# Changing a minibinder against a putative Bacteroidota endonuclease

Target, a putative endonuclease from Bacteroidota: MYFVYIIFSTSHHRYYIGQTQDFDDRIIRHNSGYEKSTFPYRPWVLKCLITKTSRSEAMLLEKKLKNLNKQRLEMFIEKYGGRDEA

Starting binder, 93 residues: QSREERKADIARTLRGMLALHRAEARRRSGDPDYEPSEEERARWFTSQFPRAARVPSSVILELIRRVLRGDSGEIGDAFEELARQAREAARRQ

Structure prediction before any mutation:
């Protein structure tokens, strides 16, 4: 099971998109300072979590989301932020 | 990483997230003294840790109580118990 996630920095108004097999652990790590790219922008909160059964589908979605501008990313979050499959 | 370090990381994260939730709730209500109910906190927690939807709300509420009043060890233990029950619930589907 693979999770594609969008997290948000409330203090810096930034999004971060990632993939993991264990989201509970990953969000703890982001907020504890173990992830260099997200460390300066803590705290982070979840905006969207999408489940995929294959790694390739998760990687494809992650790449797609990373190519969206902020407006389109927010539209995606509004549509899928209720944990529907994308 | 030691067990104690992980529990401290969990506690710091959960305390910070609940503090953030309270600050947002106060801003939305316009009342700087507003306190979200335990049920409001539990719903918000489940929005942040979706596997929590698989466990009884009493487990989530106990975790919330420990975050608000417990030490790092108690918070870490409660979070690990929630995670254990969430894994158990997933296997029964």
């Amino acid at each position: 099971m693979y999770f594609v996630y969008i997290i948000f920095s409330t203090s810096h108004h930034r999004y971060y998109i990632g993939q993991t097999q264990d989201f509970d652990d990953r969000i703890i790590r982001h907020n504890s300072g173990y992830e260099k790219s997200t460390f300066p922008y803590r705290p982070w909160v979840l905006k969207c979590l999408i489940t995929k059964t294959s790694r390739s589908e998760a990687m494809l979605l992650e790449k797609k989301l990373k190519n969206l501008n902020k407006q389109r990313l927010e539209m995606f979050i509004e549509k899928y932020g209720g944990r529907d499959e994308a | 990483q030691s067990r104690e370090e992980r529990k401290a990381d969990i506690a710091r994260t959960l305390r910070g997230m609940l503090a953030l939730h309270r600050a947002e709730a106060r801003r939305r209500s316009g009342d700087p003294d507003y306190e979200p109910s335990e049920e409001e906190r539990a719903r918000w927690f489940t929005s942040q840790f979706p596997r929590a939807a698989r466990v009884p709300s009493s487990v989530i509420l106990e975790l919330i109580r420990r975050v608000l009043r417990g030490d790092s060890g108690e918070i870490g233990d409660a979070f690990e118990e929630l995670a254990r029950q969430a894994r158990e619930a997933a296997r029964r589907q």

The target's site combines a helical face (including Asp24, Asp25, Ile27, Ile28, Asn31 and Ser32), strand residues Val45, Leu46 and Leu49, and loop residues such as Thr10, Tyr34 and Pro43. All structures and binding outcomes here are computed, not measured. Each round changes the best design so far and is compared with it.

## Round 1

Problem: Is predicted binding lower or higher after Gln1Asn and Phe49His?

Solution: Much lower. The binder's Gln1 originally hydrogen-bonds to target Tyr34, and its Phe49 rests against target Asp24 and Ile27. Asparagine has less reach and histidine is more polar, so either contact could suffer. The variant has no reliable modelled pose, so its own contacts are unknown.

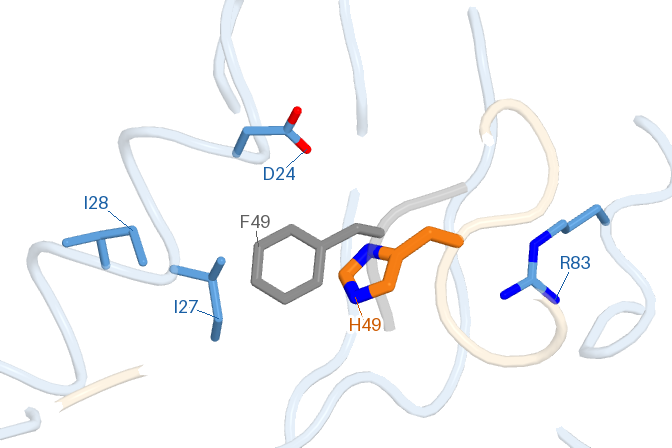
Phe49His, overlaid on the earlier pose near target Asp24 and Ile27, with the old side chain gray, the new one orange and target residues blue. Here and below, any dashes link polar atoms that lie close in one sampled model; only those that persist from model to model count as bonds in the text.

## Round 2

Problem: Are Asp9Asn and Gln48Ile predicted to strengthen or weaken binding?

Solution: To weaken it greatly, leaving the pose uncertain. Binder Asp9 lies against target Ser32 and hydrogen-bonds to Tyr34, while binder Gln48 covers target Val45 and Leu46 and hydrogen-bonds to the Leu46 backbone. Asparagine removes a charge and isoleucine has no polar group, so both bonds may be at risk.

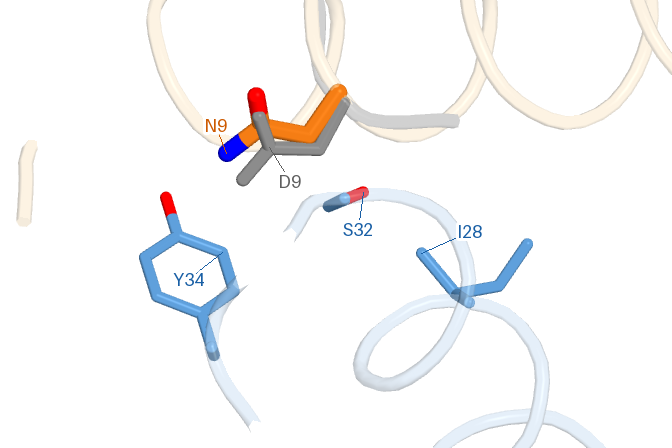
Asp9Asn, overlaid on the earlier pose beside target Ser32 and Tyr34.

## Round 3

Problem: Does the Phe49Asn, Pro50Asp variant gain or lose predicted affinity?

Solution: It loses a great deal and cannot be placed with confidence. Pro50, in the binder's third helix, normally sits against target Leu46 and Leu49. Polar replacements for it and Phe49 probably suit this greasy patch poorly.

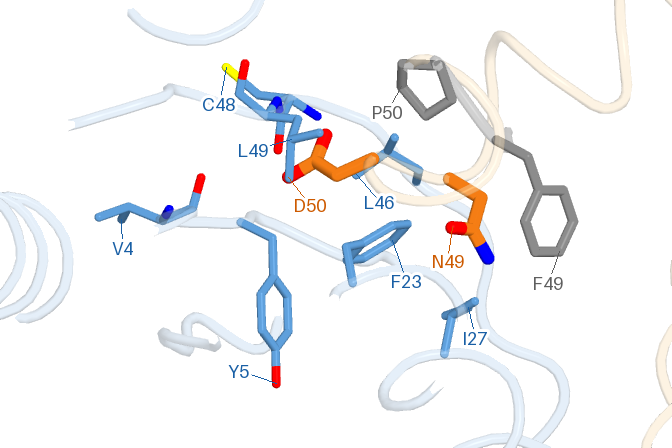
Phe49Asn and Pro50Asp, overlaid on the earlier pose near target Ile27, Leu46 and Leu49.

## Round 4

Problem: Is modelled binding lower or higher after Gln48Tyr and Pro50Tyr?

Solution: Far lower, with no dependable pose. Both original residues meet target Leu46. Tyrosine offers plenty of packing surface, but its ring may not fit where a slender glutamine or compact proline does.

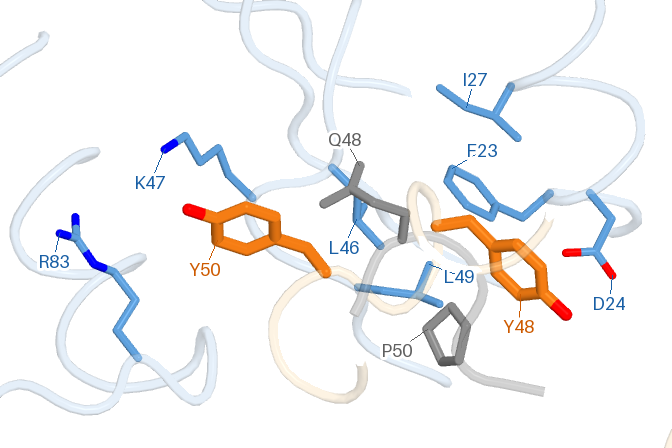
Gln48Tyr and Pro50Tyr near target Leu46, Lys47 and Leu49.

## Round 5

Problem: Are Arg6Asn and Leu20Ser expected to strengthen or weaken binding?

Solution: To weaken it sharply. In the binder's first helix, Arg6 forms a salt bridge with target Asp25, and Leu20 leans on target Thr10. Asparagine cannot supply the charge and serine offers little nonpolar surface. Either could explain why no clear pose emerges.

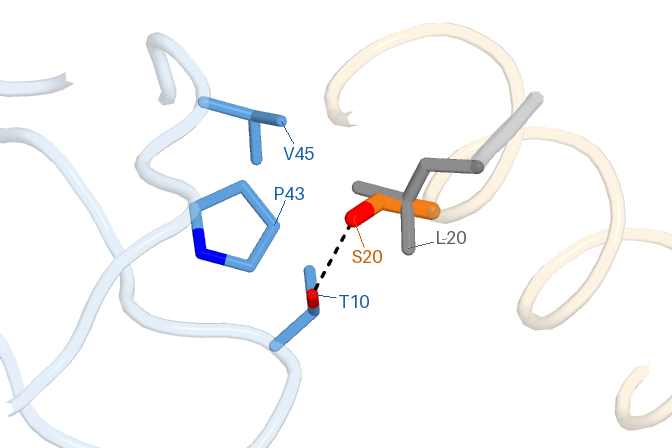
Leu20Ser near target Thr10, Pro43 and Val45.

## Round 6

Problem: Does the Arg6Phe, Pro50Gly variant gain or lose computed affinity?

Solution: It loses heavily, and its placement is uncertain. Phenylalanine cannot form a salt bridge with target Asp25. Glycine removes the ring that meets the target's leucines and may also loosen the binder's backbone.

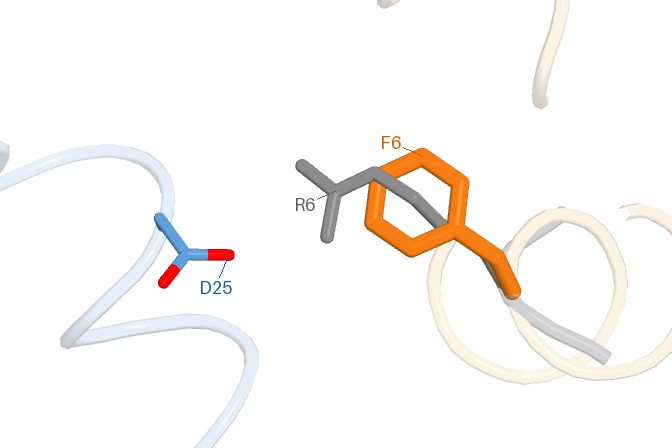
Arg6Phe, overlaid on the earlier pose beside target Asp25.

## Round 7

Problem: Is predicted binding lower or higher after Thr13Ile and Glu24Gln?

Solution: Much lower, without a trustworthy pose. Binder Thr13 nestles against target Ile28 and Asn31 and hydrogen-bonds to Ser32, which isoleucine's side chain cannot do. Binder Glu24 only grazes target Thr10. Threonine's loss is the likelier cause, though the pair cannot settle that.

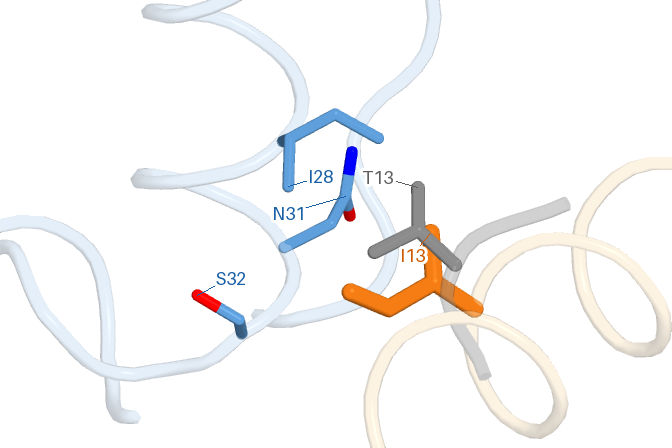
Thr13Ile among target Ile28, Asn31 and Ser32.

## Round 8

Problem: Are Arg6Asn and Asp9Pro predicted to strengthen or weaken binding?

Solution: To weaken it severely, with no settled pose. The new side chains lack the groups that pair with target Asp25 and Tyr34. Proline also has no backbone amide hydrogen and may distort the binder's first helix.

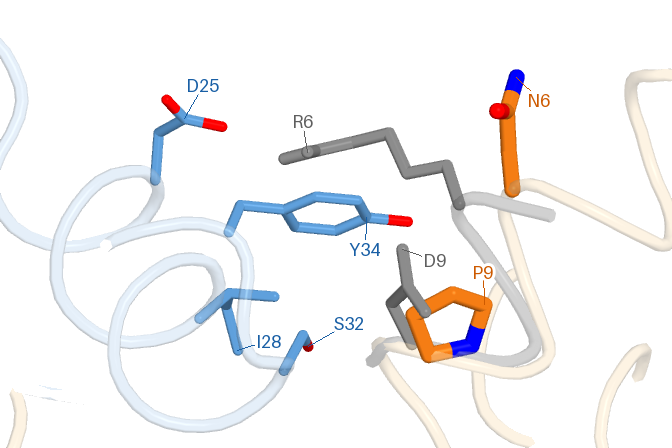
Arg6Asn and Asp9Pro, overlaid on the earlier pose near target Asp25, Ser32 and Tyr34.

## Round 9

Problem: Does the Asp9Glu, Arg12His variant gain or lose modelled affinity?

Solution: It loses substantially and has no convincing pose. Binder Arg12 merely brushes target Ser32. Glutamate keeps Asp9's charge but adds a carbon, so length may matter for the bond to target Tyr34, although histidine could also contribute.

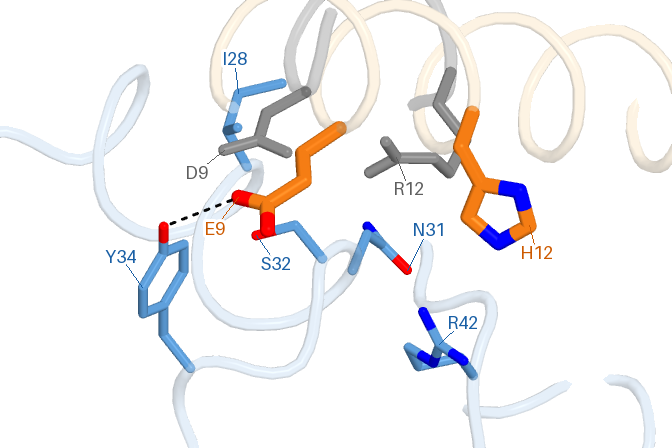
Asp9Glu and Arg12His near target Asn31, Ser32 and Tyr34.

## Round 10

Problem: Is computed binding lower or higher after Thr46Glu and Pro50Glu?

Solution: Far lower, and the pose is unresolved. Thr46, in the binder's second helix, has no consistent target contact. Replacing Pro50 would bring a charge to target Leu46 and Leu49, a plausible penalty because charged groups prefer water.

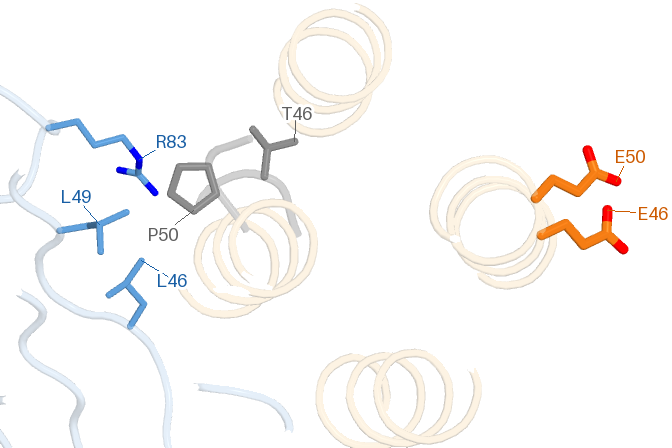
Thr46Glu and Pro50Glu, overlaid on the earlier pose near target Leu46, Leu49 and Arg83.

## Round 11

Problem: Are Trp44Phe and Phe49Met expected to strengthen or weaken binding?

Solution: To weaken it greatly, leaving no reliable pose. Binder Trp44 hardly reaches target Val45, though it might support the binder's fold. Methionine is hydrophobic, but its flexible chain may not reproduce Phe49's flat fit against target Asp24 and Ile27.

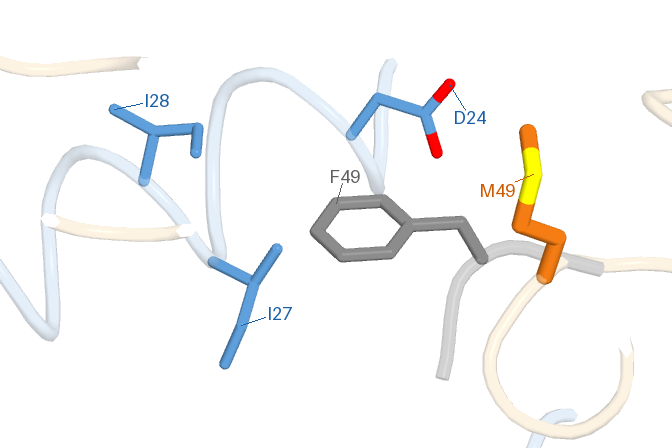
Phe49Met, overlaid on the earlier pose near target Asp24, Ile27 and Ile28.

## Round 12

Problem: Does the Thr13Gln, Gln48Tyr variant gain or lose predicted affinity?

Solution: It loses by a wide margin, with an uncertain placement. Glutamine may be too long for Thr13's spot beside target Ile28 and Asn31. Tyrosine is unlikely to mimic Gln48's bond to the target's backbone.

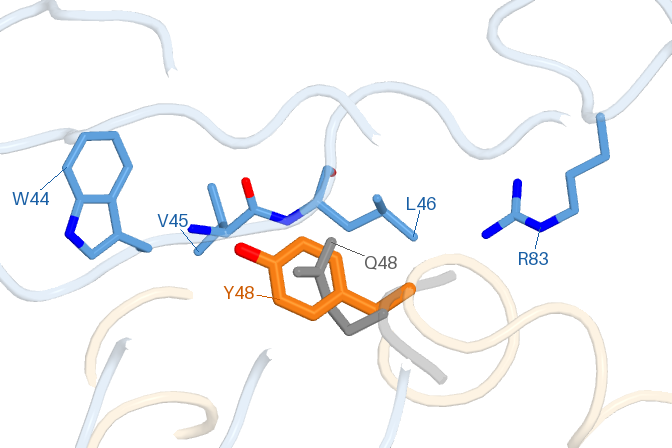
Gln48Tyr, overlaid on the earlier pose near target Trp44, Val45 and Leu46.

## Round 13

Problem: Is modelled binding lower or higher after Phe49Tyr and Pro50Ser?

Solution: Much lower, and no pose is convincing. Tyrosine keeps the ring that meets target Asp24 and Ile27 but adds a hydroxyl, while serine gives up proline's rigidity and nonpolar surface. Either may disturb the fit.

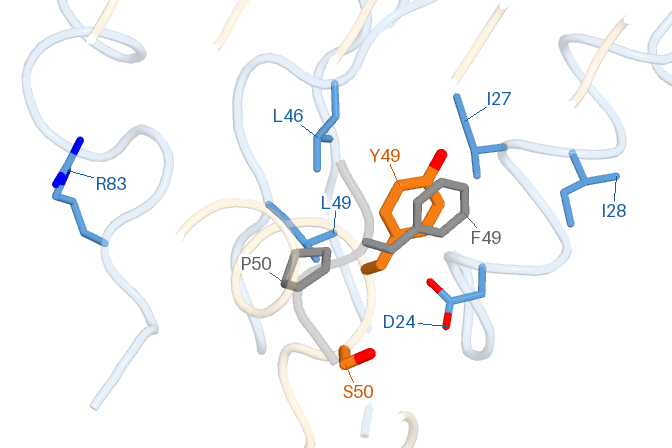
Phe49Tyr and Pro50Ser near target Asp24, Ile27, Leu46 and Leu49.

## Round 14

Problem: Are Asp9Leu and Arg12Leu predicted to strengthen or weaken binding?

Solution: To weaken it drastically, with no dependable pose. Both original residues lie by target Ser32, a polar spot that probably offers leucine little. Leucine's side chain also cannot hydrogen-bond to target Tyr34 as Asp9 does.

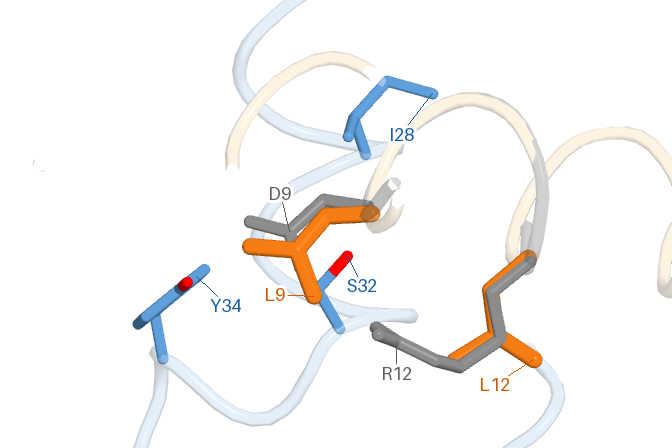
Asp9Leu and Arg12Leu, overlaid on the earlier pose near target Ser32 and Tyr34.

## Round 15

Problem: Does the Asp9Met, Phe49Tyr variant gain or lose computed affinity?

Solution: It loses a great deal and cannot be reliably placed. Methionine lacks the carboxylate that engages target Tyr34, and tyrosine's hydroxyl may crowd the contact near target Ile27. The starting binder remains the best design so far.

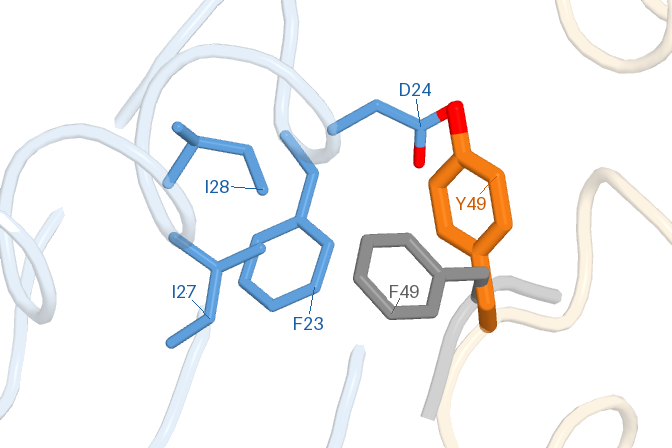
Phe49Tyr, overlaid on the earlier pose near target Phe23, Asp24 and Ile27.

## Round 16

Problem: Is predicted binding lower or higher after Glu5Gln and Gly16Gln?

Solution: Higher, and both changes carry forward. Neither original residue, both in the binder's first helix, steadily contacts the target. Now Gln5 grazes target Tyr34, Gln16 lightly meets target Asn31 and Pro43, and binder Leu20 settles against that proline too. Glutamine favors helices more than glycine does, so a steadier helix and a slightly wider interface may both help.

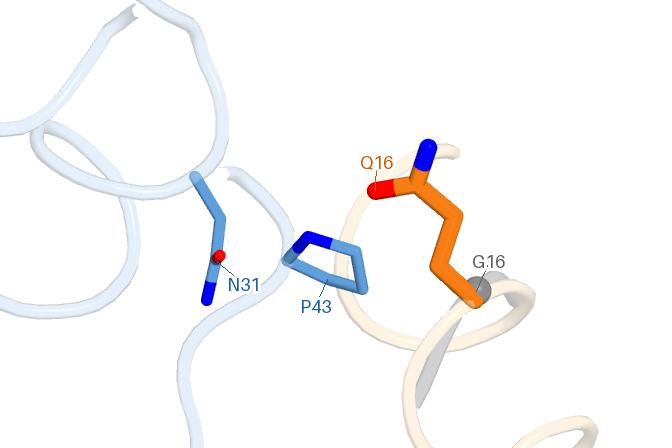
Gly16Gln beside target Asn31 and Pro43.

## Round 17

Problem: Are Thr13Ile and Arg43Lys expected to strengthen or weaken binding?

Solution: To weaken it, so the round 16 design stays. Binder Thr13 now rests on target Ile28 and Asn31 without its earlier hydrogen bond. Isoleucine keeps those contacts and adds Ser32, while binder position 43 has no steady contact before or after. Binder Phe49 gains target Ile28 and binder Pro50 gains target Phe23, but binder Asp9 stops packing against target Tyr34. The bulkier isoleucine may shift the helix, which would also fit round 7, though it is never tested alone.

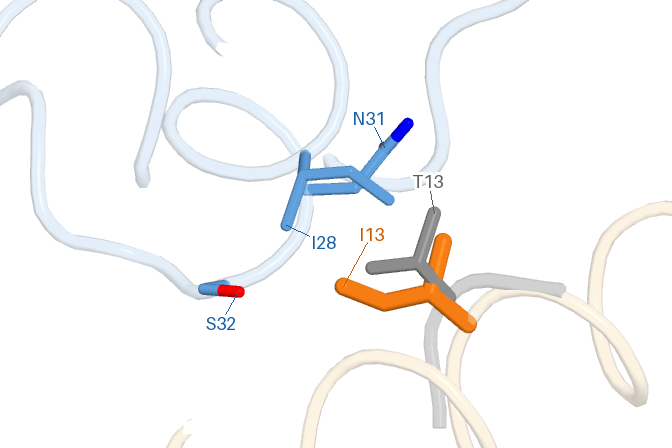
Thr13Ile beside target Ile28, Asn31 and Ser32.

## Round 18

Problem: Does the Ala8Arg, Arg12Gly variant gain or lose predicted affinity?

Solution: It gains, and both changes are kept. Neither position in the binder's first helix has a steady target contact before or after, so the contacts do not explain the gain. Arg12 does appear dispensable, which points toward the Asp9 changes as the trouble in rounds 9 and 14.

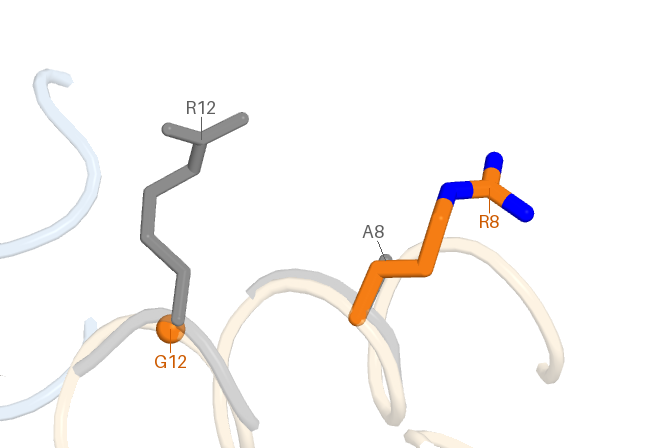
Ala8Arg and Arg12Gly, with no target residue close enough to be drawn.

## The final design

The best design overall carries Glu5Gln, Ala8Arg, Arg12Gly and Gly16Gln: QSREQRKRDIAGTLRQMLALHRAEARRRSGDPDYEPSEEERARWFTSQFPRAARVPSSVILELIRRVLRGDSGEIGDAFEELARQAREAARRQ

It is predicted to bind far better than the start, with a confidently modelled interface. Binder Gln16 and Leu20 both pack against target Pro43, and binder Phe79, in the fifth helix, lies against target Asp24 and Ile28.

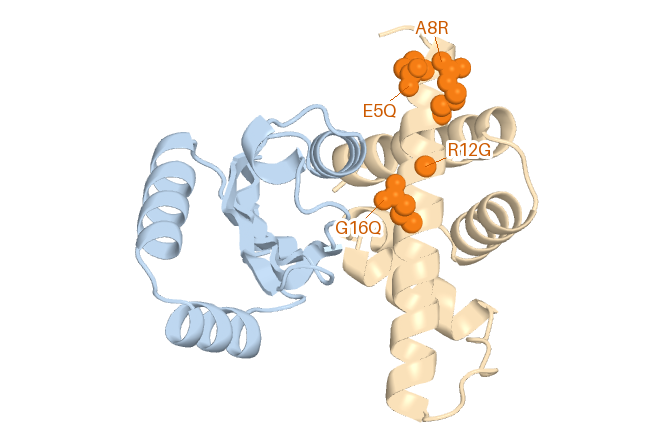
The final complex, with the target pale blue, the binder pale orange and side chains that differ from the start as orange spheres.

## What this target wants from a binder

Along the binder's first helix, the predictions favor a positive Arg6 for target Asp25, a short, acidic Asp9 for Ser32 and Tyr34, and a small Thr13 against Ile28 and Asn31. Binder Ile10 adds nonpolar packing on target Ile28, and Gln16 and Leu20 extend the interface to target Pro43.

Further along, they favor Gln48's amide for the target's Leu46 backbone, Phe49's plain aromatic ring over target Asp24 and Ile27, and a compact, nonpolar Pro50 against target Leu46 and Leu49. Binder Arg51, never changed, supplies a salt bridge to target Asp24.

The predictions argue against removing the charge at binder position 6, enlarging position 13, or replacing positions 9, 48, 49 and 50, even with similar side chains. Because every change comes in a pair, these preferences are inferred from recurring patterns. The predicted gains come from keeping those contacts and changing first-helix positions that have no steady hold on the target.